Designing a nanobody against a PemK/MazF family toxin

The target is a type II toxin-antitoxin system PemK/MazF family toxin from Bacteroidota.

Target sequence: MVINQYDVALVSSEPTAGGDVRPPRPCVIISPNEMNRQVDTLVVAPMTVTSKSYPSRVPVRSNGHTGWVVLDQIRTVDRQQVSQVLGRLSQDETDEIKQVIKELFVD

Starting nanobody, numbered sequentially along the chain: QVQLQESGGGLVQPGGSLRLSCAASGSVSSLNMVGWYRQPPGKQREWVATILSDGTLYYADSVKGRFAISRDNAKNTVYLQMNDLKPEDTAVYYCNALRGLSYSWGQGTQVTVSS

Backbone model:
């Protein structure tokens, strides 16, 4: 499976303590393609359908529906946790994500 | 855009059963995920159950063994069979679906479990 930066993919969750297994959720691939090709881990930001408007969260629209990229919950996952690639974000959405990442982690 | 419509809610006594339906405007087999959520009075919406396109099933611990999610591709409908209902199951039940990058929500159906 080819996984590219700024793809949206279904990412499975690890079971919690107590054994509650949650369904996979859509996540944006944040890691650069050089790493995506060579390393068994990916860096992702989850997406959610409901959110308050925080500076760390980027609104995205697809077919009239609003969702959020949750950059305050960026994390690593094992490549094997990715089951499907659902699509890609627009250039405007990826540009906004880059700006927020810069604000959160660089400055 | 997929349109979803829930039905099958109602008033039921504790220990009773209901089957909720989520009818999709398009092919239900094309949906990556379909989930049931509920919003109890005065509380936040919470996840109940999910079925993936490959048939994999997920349940919240609070409903395991009592609820069953299923899909009928011929009728373009996802079901939630709810057995051994308890007052704590009282909520507005919503289905949602993911196709590609697009989420859709239904309008909800009320389930009331009252003695």
């Amino acid at each position: 499976m080819v996984i590219n930066q700024y793809d949206v993919a279904l990412v499975s969750s690890e079971p919690t303590a107590g054994g509650d297994v949650r369904p996979p959720r859509p996540c944006v691939i944040i890691s650069p393609n050089e790493m995506n090709r060579q390393v068994d881990t990916l860096v992702v930001a989850p997406m959610t359908v409901t959110s308050k408007s925080y500076p760390s969260r980027v609104p995205v629209r697809s077919n009239g529906h609003t969702g959020w990229v949750v950059l305050d919950q960026i994390r690593t996952v094992d490549r094997q946790q990715v089951s499907q690639v659902l699509g890609r974000l627009s250039q405007d959405e990826t540009d906004e994500i880059k700006q927020v990442i810069k604000e959160l982690f660089v400055d | 855009q997929v349109q979803l419509q829930e039905s099958g809610g109602g008033l039921v006594q504790p220990g009773g059963s209901l089957r909720l339906s989520c009818a999709a405007s398009g092919s239900v087999s094309s949906l990556n995920m379909v989930g049931w959520y509920r919003q109890p009075p005065g509380k936040q919406r919470e996840w109940v159950a999910t079925i993936l396109s490959d048939g994999t099933l997920y349940y919240a611990d609070s409903v395991k063994g009592r609820f069953a999610i299923s899909r009928d591709n011929a009728k373009n409908t996802v079901y939630l069979q709810m057995n051994d209902l308890k007052p704590e199951d009282t909520a507005v039940y919503y289905c949602n679906a993911l196709r590609g990058l697009s989420y859709s929500w239904g309008q909800g159906t009320q389930v009331t479990v009252s003695s």

All structures and outcomes here are computed predictions, not measurements.

1. Problem: The binder's Y58, in CDR2, lies against target V21, R22, P23 and P24, while R99 in CDR3 has no steady contact. Is Y58N+R99K predicted to bind worse than the starting design? Solution: Yes. N58 only grazes target P24, K99 makes no steady contact, and binder T50 loses target P23. Asparagine probably covers this proline-rich loop poorly, although the substitutions are not tested separately.

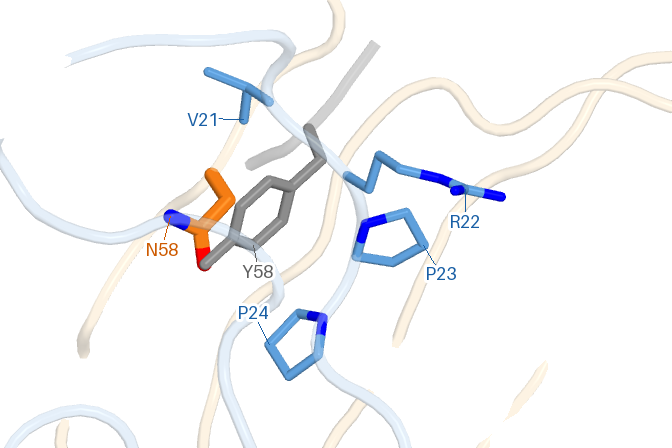
Y58N beside target V21 to P24, with the old side chain gray, the new one orange and target residues blue. Here and below, any dashes link polar atoms that lie close in one sampled model; the text goes by what most predictions agree on, which may be fewer bonds.

2. Problem: Next to the binder's Y58, Y59 brushes target V21; S104 in CDR3 has no steady contact. Does Y58N+Y59L+S104A improve predicted binding? Solution: No, it makes it far worse. No reliable complex emerges, so contacts cannot show which substitution is responsible.

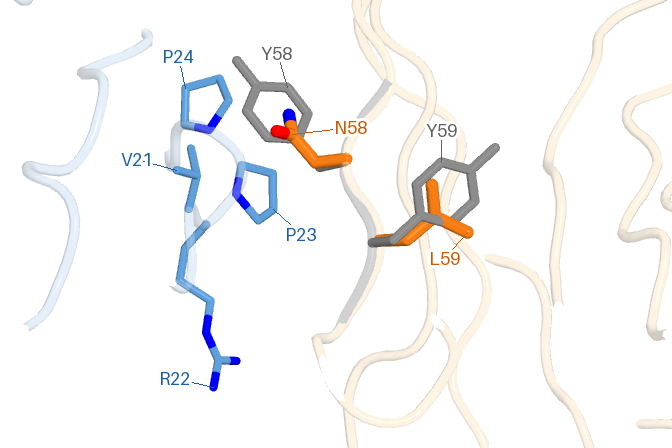
Y58N+Y59L laid onto the earlier design's pose, beside target V21 to P24.

3. Problem: The binder's S102, in CDR3, touches target N63. Is S102Y neutral for predicted binding? Solution: Yes, about neutral. Y102 rests on target V60 and S62 instead, and binder L98 gains target P26. The position seems to accept a ring without profiting from it, and the starting design stays.

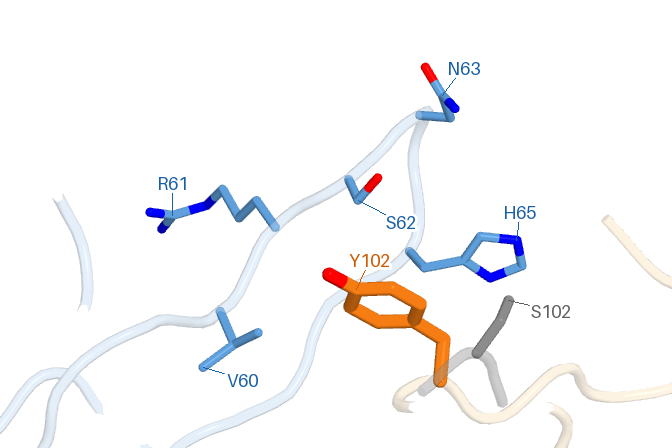
S102Y with target V60, R61, S62, N63 and H65.

4. Problem: The binder's S104 has no lasting hold on the target. Is S104T expected to bind worse than the starting design? Solution: No, it is about equivalent. T104 touches and hydrogen-bonds to target H65, but may simply trade bonds with water for this one. It is not kept.

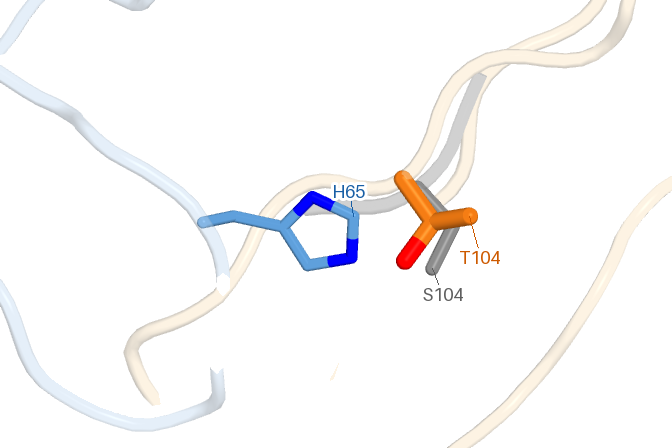
S104T beside target H65.

5. Problem: The binder's L52, in CDR2, meets target P24, and Y103, in CDR3, meets target P26 and V49. Does L52F+Y103R improve modelled binding? Solution: No, it is far worse, with no dependable pose. Phenylalanine may crowd the proline, or arginine may bring charge onto a nonpolar patch.

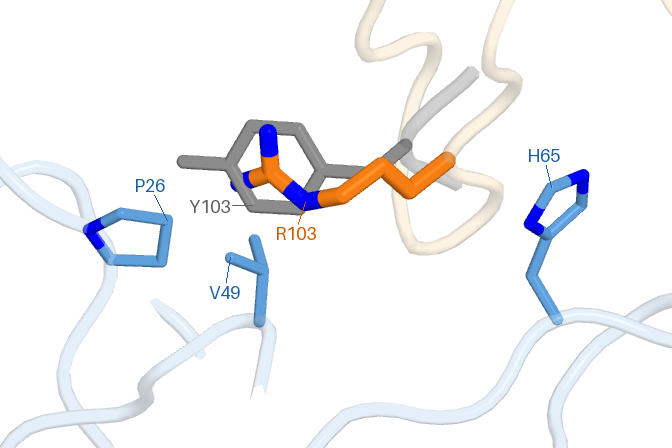
Y103R with target P26, V49 and H65.

6. Problem: The binder's S53 in CDR2 grazes target Q84. In CDR3, L98 rests on target L86 and G100 brushes it. Is S53G+L98K+G100E a neutral change in the prediction? Solution: No, it is severely detrimental, and the binder has no convincing placement. Charges near a leucine could be costly, but no substitution is isolated.

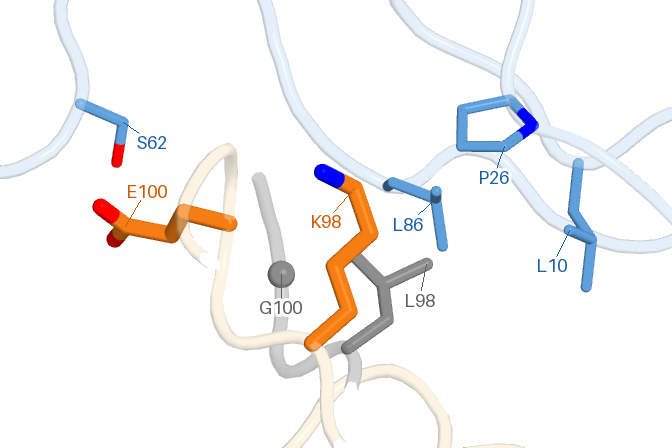
L98K+G100E with target L10, P26, S62 and L86.

7. Problem: The binder's L52 and Y58 share target P24, while S104 has no steady partner. Is L52E+Y58I+S104R predicted to bind worse than the starting design? Solution: Yes, far worse. The pose is uncertain, perhaps because the target loop loses a ring and gains a charged neighbour at once.

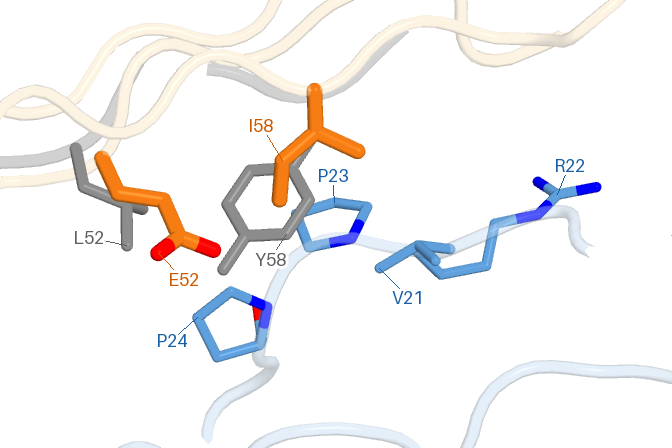
Y58I+L52E laid onto the earlier design's pose, beside target V21 to P24.

8. Problem: The binder's N32, in CDR1, hydrogen-bonds to target Q84 and touches L86. Binder S102 meets target N63, and Y103 meets target P26 and V49. Does N32V+S102H+Y103F improve predicted binding? Solution: Yes, and this mutant becomes the best design so far. V32 gives up the hydrogen bond and nestles against target L10 and L86, which plausibly suit a nonpolar partner. H102 touches target S62, and F103 keeps the tyrosine's contacts. Binder Q1 also bonds to target S62, and L98 reaches target P26. The gain belongs to the combination.

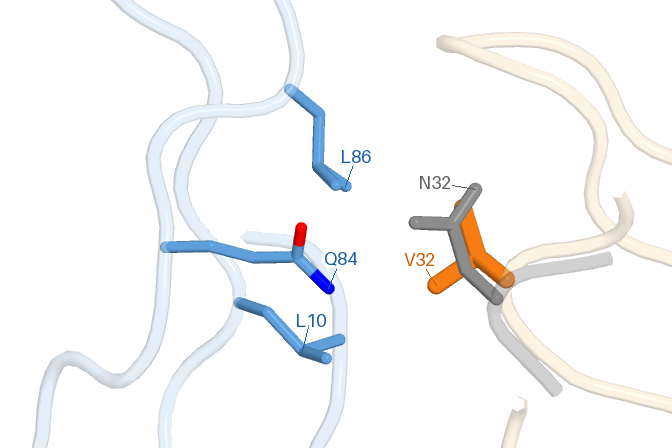
N32V with target L10, Q84 and L86.

9. Problem: The binder's L52 and Y58 cover the target's proline-rich loop, and L101 in CDR3 lies on target V8, L86 and G87. Is L52W+Y58L+L101Y neutral for expected binding? Solution: No, it is strongly detrimental. With no trustworthy pose, the contacts cannot apportion the loss.

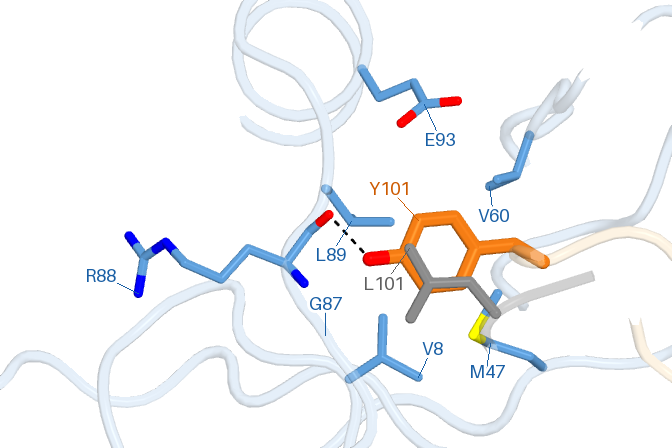
L101Y with target V8, M47, V60, G87, R88, L89 and E93.

10. Problem: The binder's V32 sits against target L10 and L86. Is the reversal V32N predicted to bind worse than the best design so far? Solution: Yes, far worse. N32 keeps only target L86. Binder Q1 and D61 lose hydrogen bonds to target S62 and D20 respectively, and L98 leaves target P26. This isolates the value of valine in this design, probably as a hydrophobic anchor between the leucines.

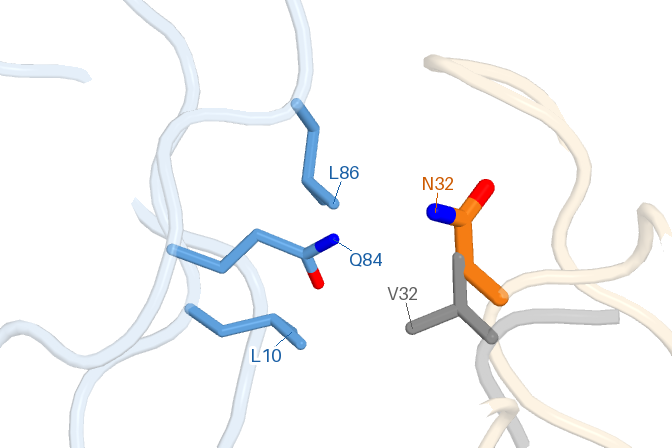
V32N with target L10, Q84 and L86.

11. Problem: The binder's Y58 still spans target V21 to P24. Does Y58E improve modelled binding? Solution: No, it makes it far worse, leaving no credible pose. Target R22 might seem to invite an acid, but the loop apparently needs tyrosine's flat surface, and nearby target D20 may repel glutamate.

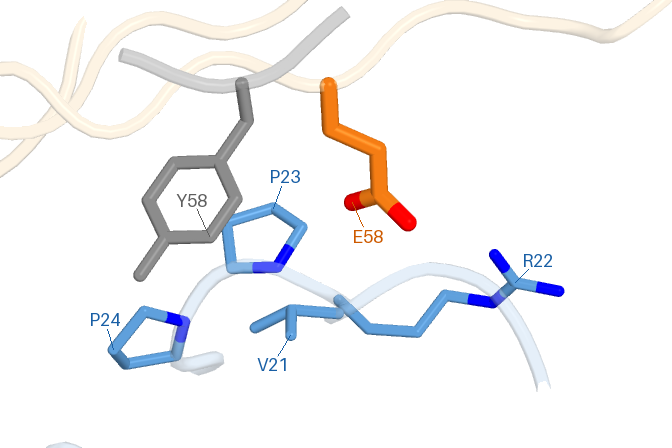
Y58E beside target V21 to P24.

12. Problem: The binder's Y58 covers the same loop, and H102 touches target S62. Is Y58W+H102Q neutral in the prediction? Solution: No, it is highly detrimental. Yet W58 keeps the loop contacts, and Q102 touches target N63 and bonds to the backbone of S62 and N63. Binder Q1 loses its bond to target S62, and M33 loses target P24. The contacts do not readily explain so large a drop.

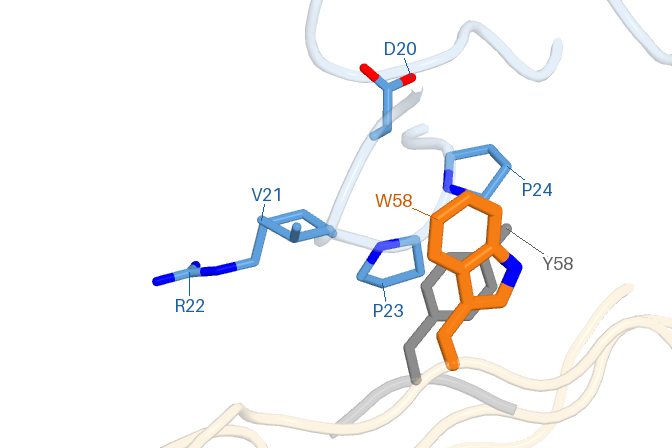
Y58W beside target D20 to P24.

13. Problem: The binder's L52 touches target P24, G100 skims target L86, and F103 lies on target P26 and V49. Is L52D+G100A+F103L expected to bind worse than the best design so far? Solution: Yes, much worse, with no reliable complex. An acid against proline, a stiffer CDR3 or the missing ring could each contribute.

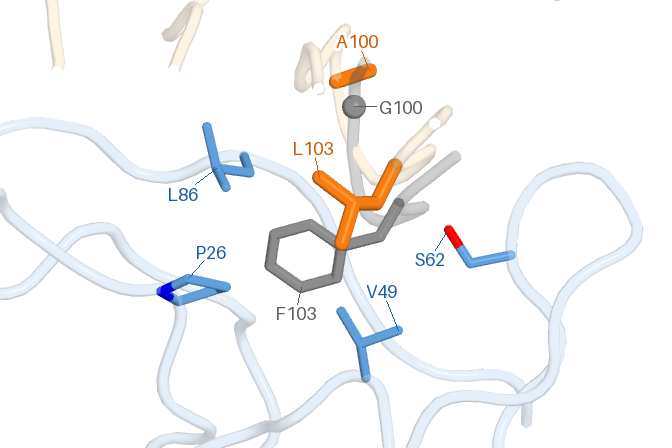
F103L+G100A with target P26, V49, S62 and L86.

14. Problem: The binder's T50, in CDR2, joins Y58 against target P23. Does T50A+Y58P improve predicted binding? Solution: No, it is far worse, and the placement is uncertain. Both side chains shrink, and proline may also distort the binder's strand.

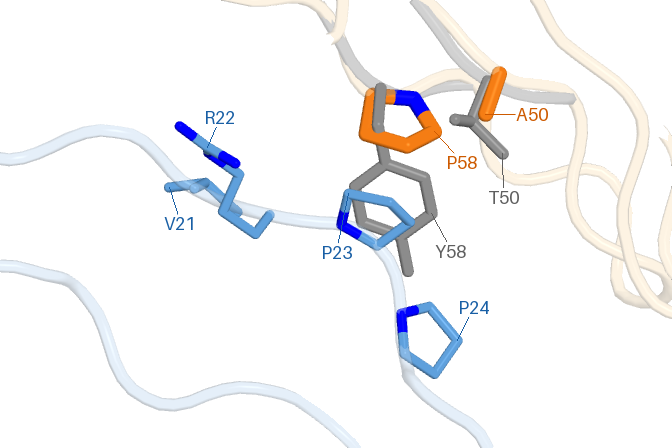
Y58P+T50A laid onto the earlier design's pose, beside target V21 to P24.

15. Problem: The binder's M33, in CDR1, reaches target L10 and P24, while G100 skims target L86. Is M33L+G100R neutral for modelled binding? Solution: No, it is very detrimental. L33 only brushes its partners and R100 still just skims target L86, although binder H102 gains a hydrogen bond to target S62. Methionine's reach or glycine's flexibility may be missed.

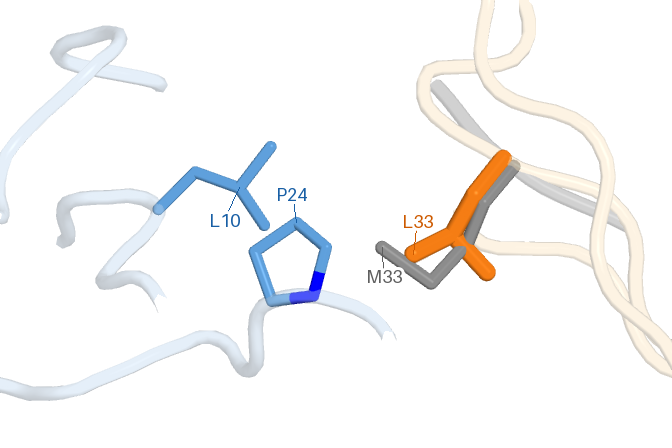
M33L with target L10 and P24.

16. Problem: Neither the binder's V28 in CDR1 nor S53 in CDR2 steadily touches the target. Is V28I+S53K predicted to bind worse than the best design so far? Solution: No, it is better, and both substitutions carry forward. Neither new residue makes steady contact. Binder R45 gains target T50 and L101 gains target R88, while D61 loses its backbone hydrogen bond to target D20. The effect appears indirect, and its cause is unclear.

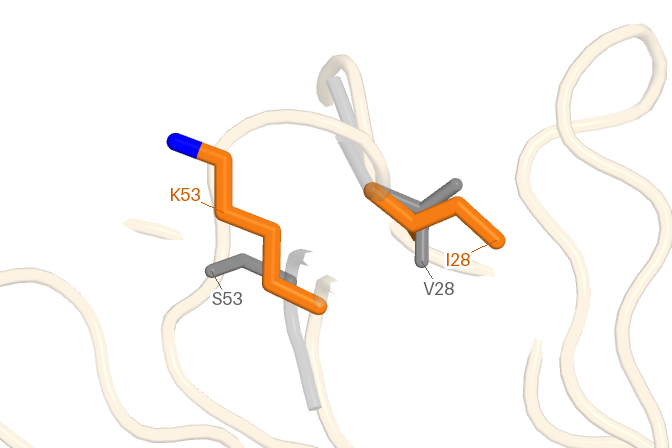
V28I+S53K, with no target residue close enough to draw.

17. Problem: The binder's L101 now lies on target V8, L86, G87 and R88. Does L101Y improve predicted binding? Solution: Yes, and it is kept. Y101 leaves target L86, adds V60 and L89, and hydrogen-bonds to E93 and the backbone of R88. Tyrosine probably suits a nonpolar hollow with polar partners at its edge. The loss in mutant 9 therefore likely arose from the accompanying CDR2 substitutions.

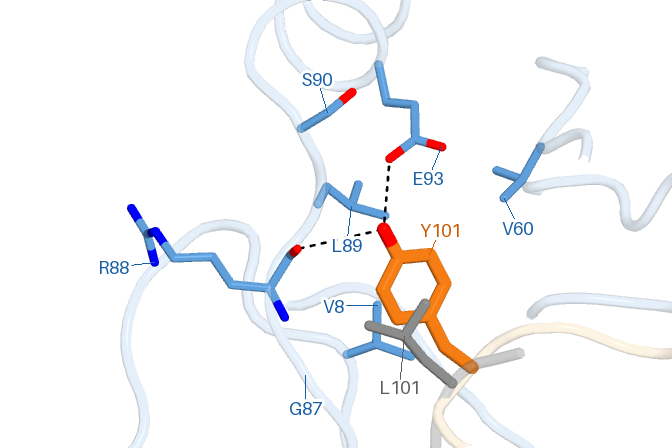
L101Y with target V8, V60, G87, R88, L89, S90 and E93.

18. Problem: The binder's L98 rests on target P26. Is L98V neutral for expected binding? Solution: No, it is detrimental. V98 has no steady contact and is probably too short. Binder F103 picks up target M47 and G67, but that does not compensate.

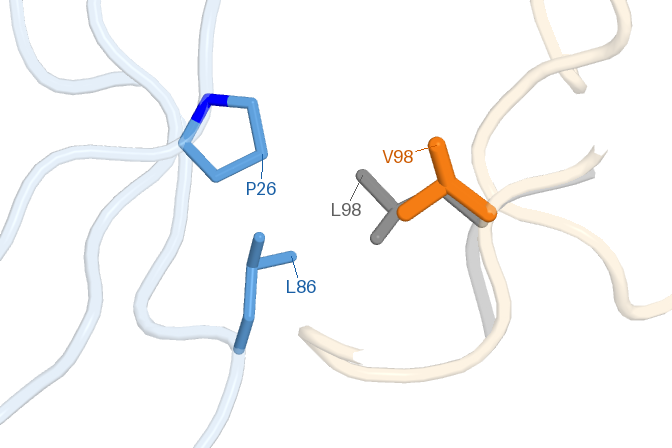
L98V with target P26 and L86.

19. Problem: The binder's L52 sits on target P24, and N96, at the base of CDR3, grazes target V49. Is L52V+N96R predicted to bind worse than the best design so far? Solution: Yes, far worse. Both new residues make only glancing contact. Binder Y37 and R45 lose target V49 and T50 respectively, and Y101 loses its bond to target E93. Binder M33 gains target L10 and Y101 gains target L86. A shorter side chain at 52 or a bulkier one at 96 may shift the whole interface.

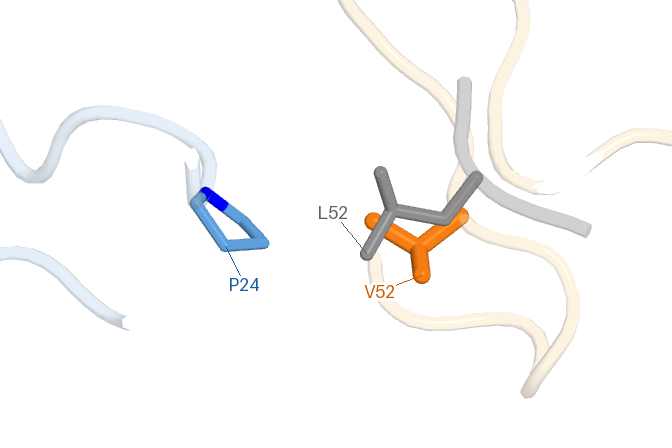
L52V beside target P24.

The best design overall is mutant 17, carrying V28I+N32V+S53K+L101Y+S102H+Y103F. Its modelled interface is confident, and its predicted binding is far better than the starting design's.

Final sequence: QVQLQESGGGLVQPGGSLRLSCAASGSISSLVMVGWYRQPPGKQREWVATILKDGTLYYADSVKGRFAISRDNAKNTVYLQMNDLKPEDTAVYYCNALRGYHFSWGQGTQVTVSS

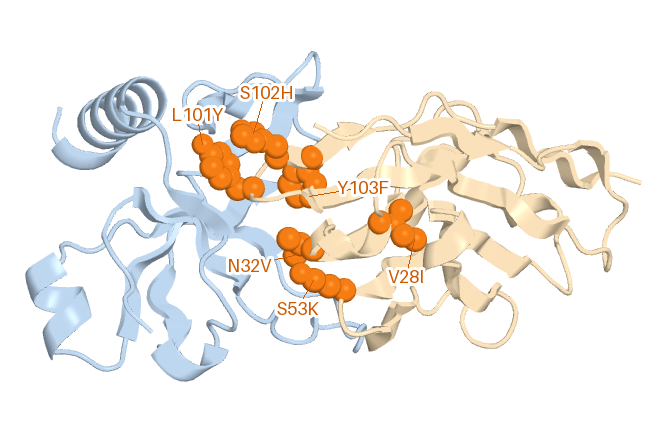
The final complex, with the target pale blue, the binder pale orange and side chains that differ from the start as orange spheres.

For this target, the predictions favor close nonpolar packing. On the binder, they favor V32 against target L10 and L86, a leucine at 98 to reach target P26, and Y101 to lie among target V8, V60 and L89 while bonding to E93 and the R88 backbone. Binder Y58 covers target V21 to P24, supported by M33, W47, T50 and L52. Binder F103, with framework Y37, R45 and W105, covers the patch around target P26, V49 and T50. Binder positions 102 and 104 look more tolerant, and I28 and K53 help as a pair for unclear reasons.

The predictions argue against asparagine at binder position 32, valine at 98 and glutamate at 58. Every mutant that replaces L52 or Y58 fares worse, though nearly all carry other substitutions too, so both are best left alone. An added hydrogen bond is no guarantee of better predicted binding.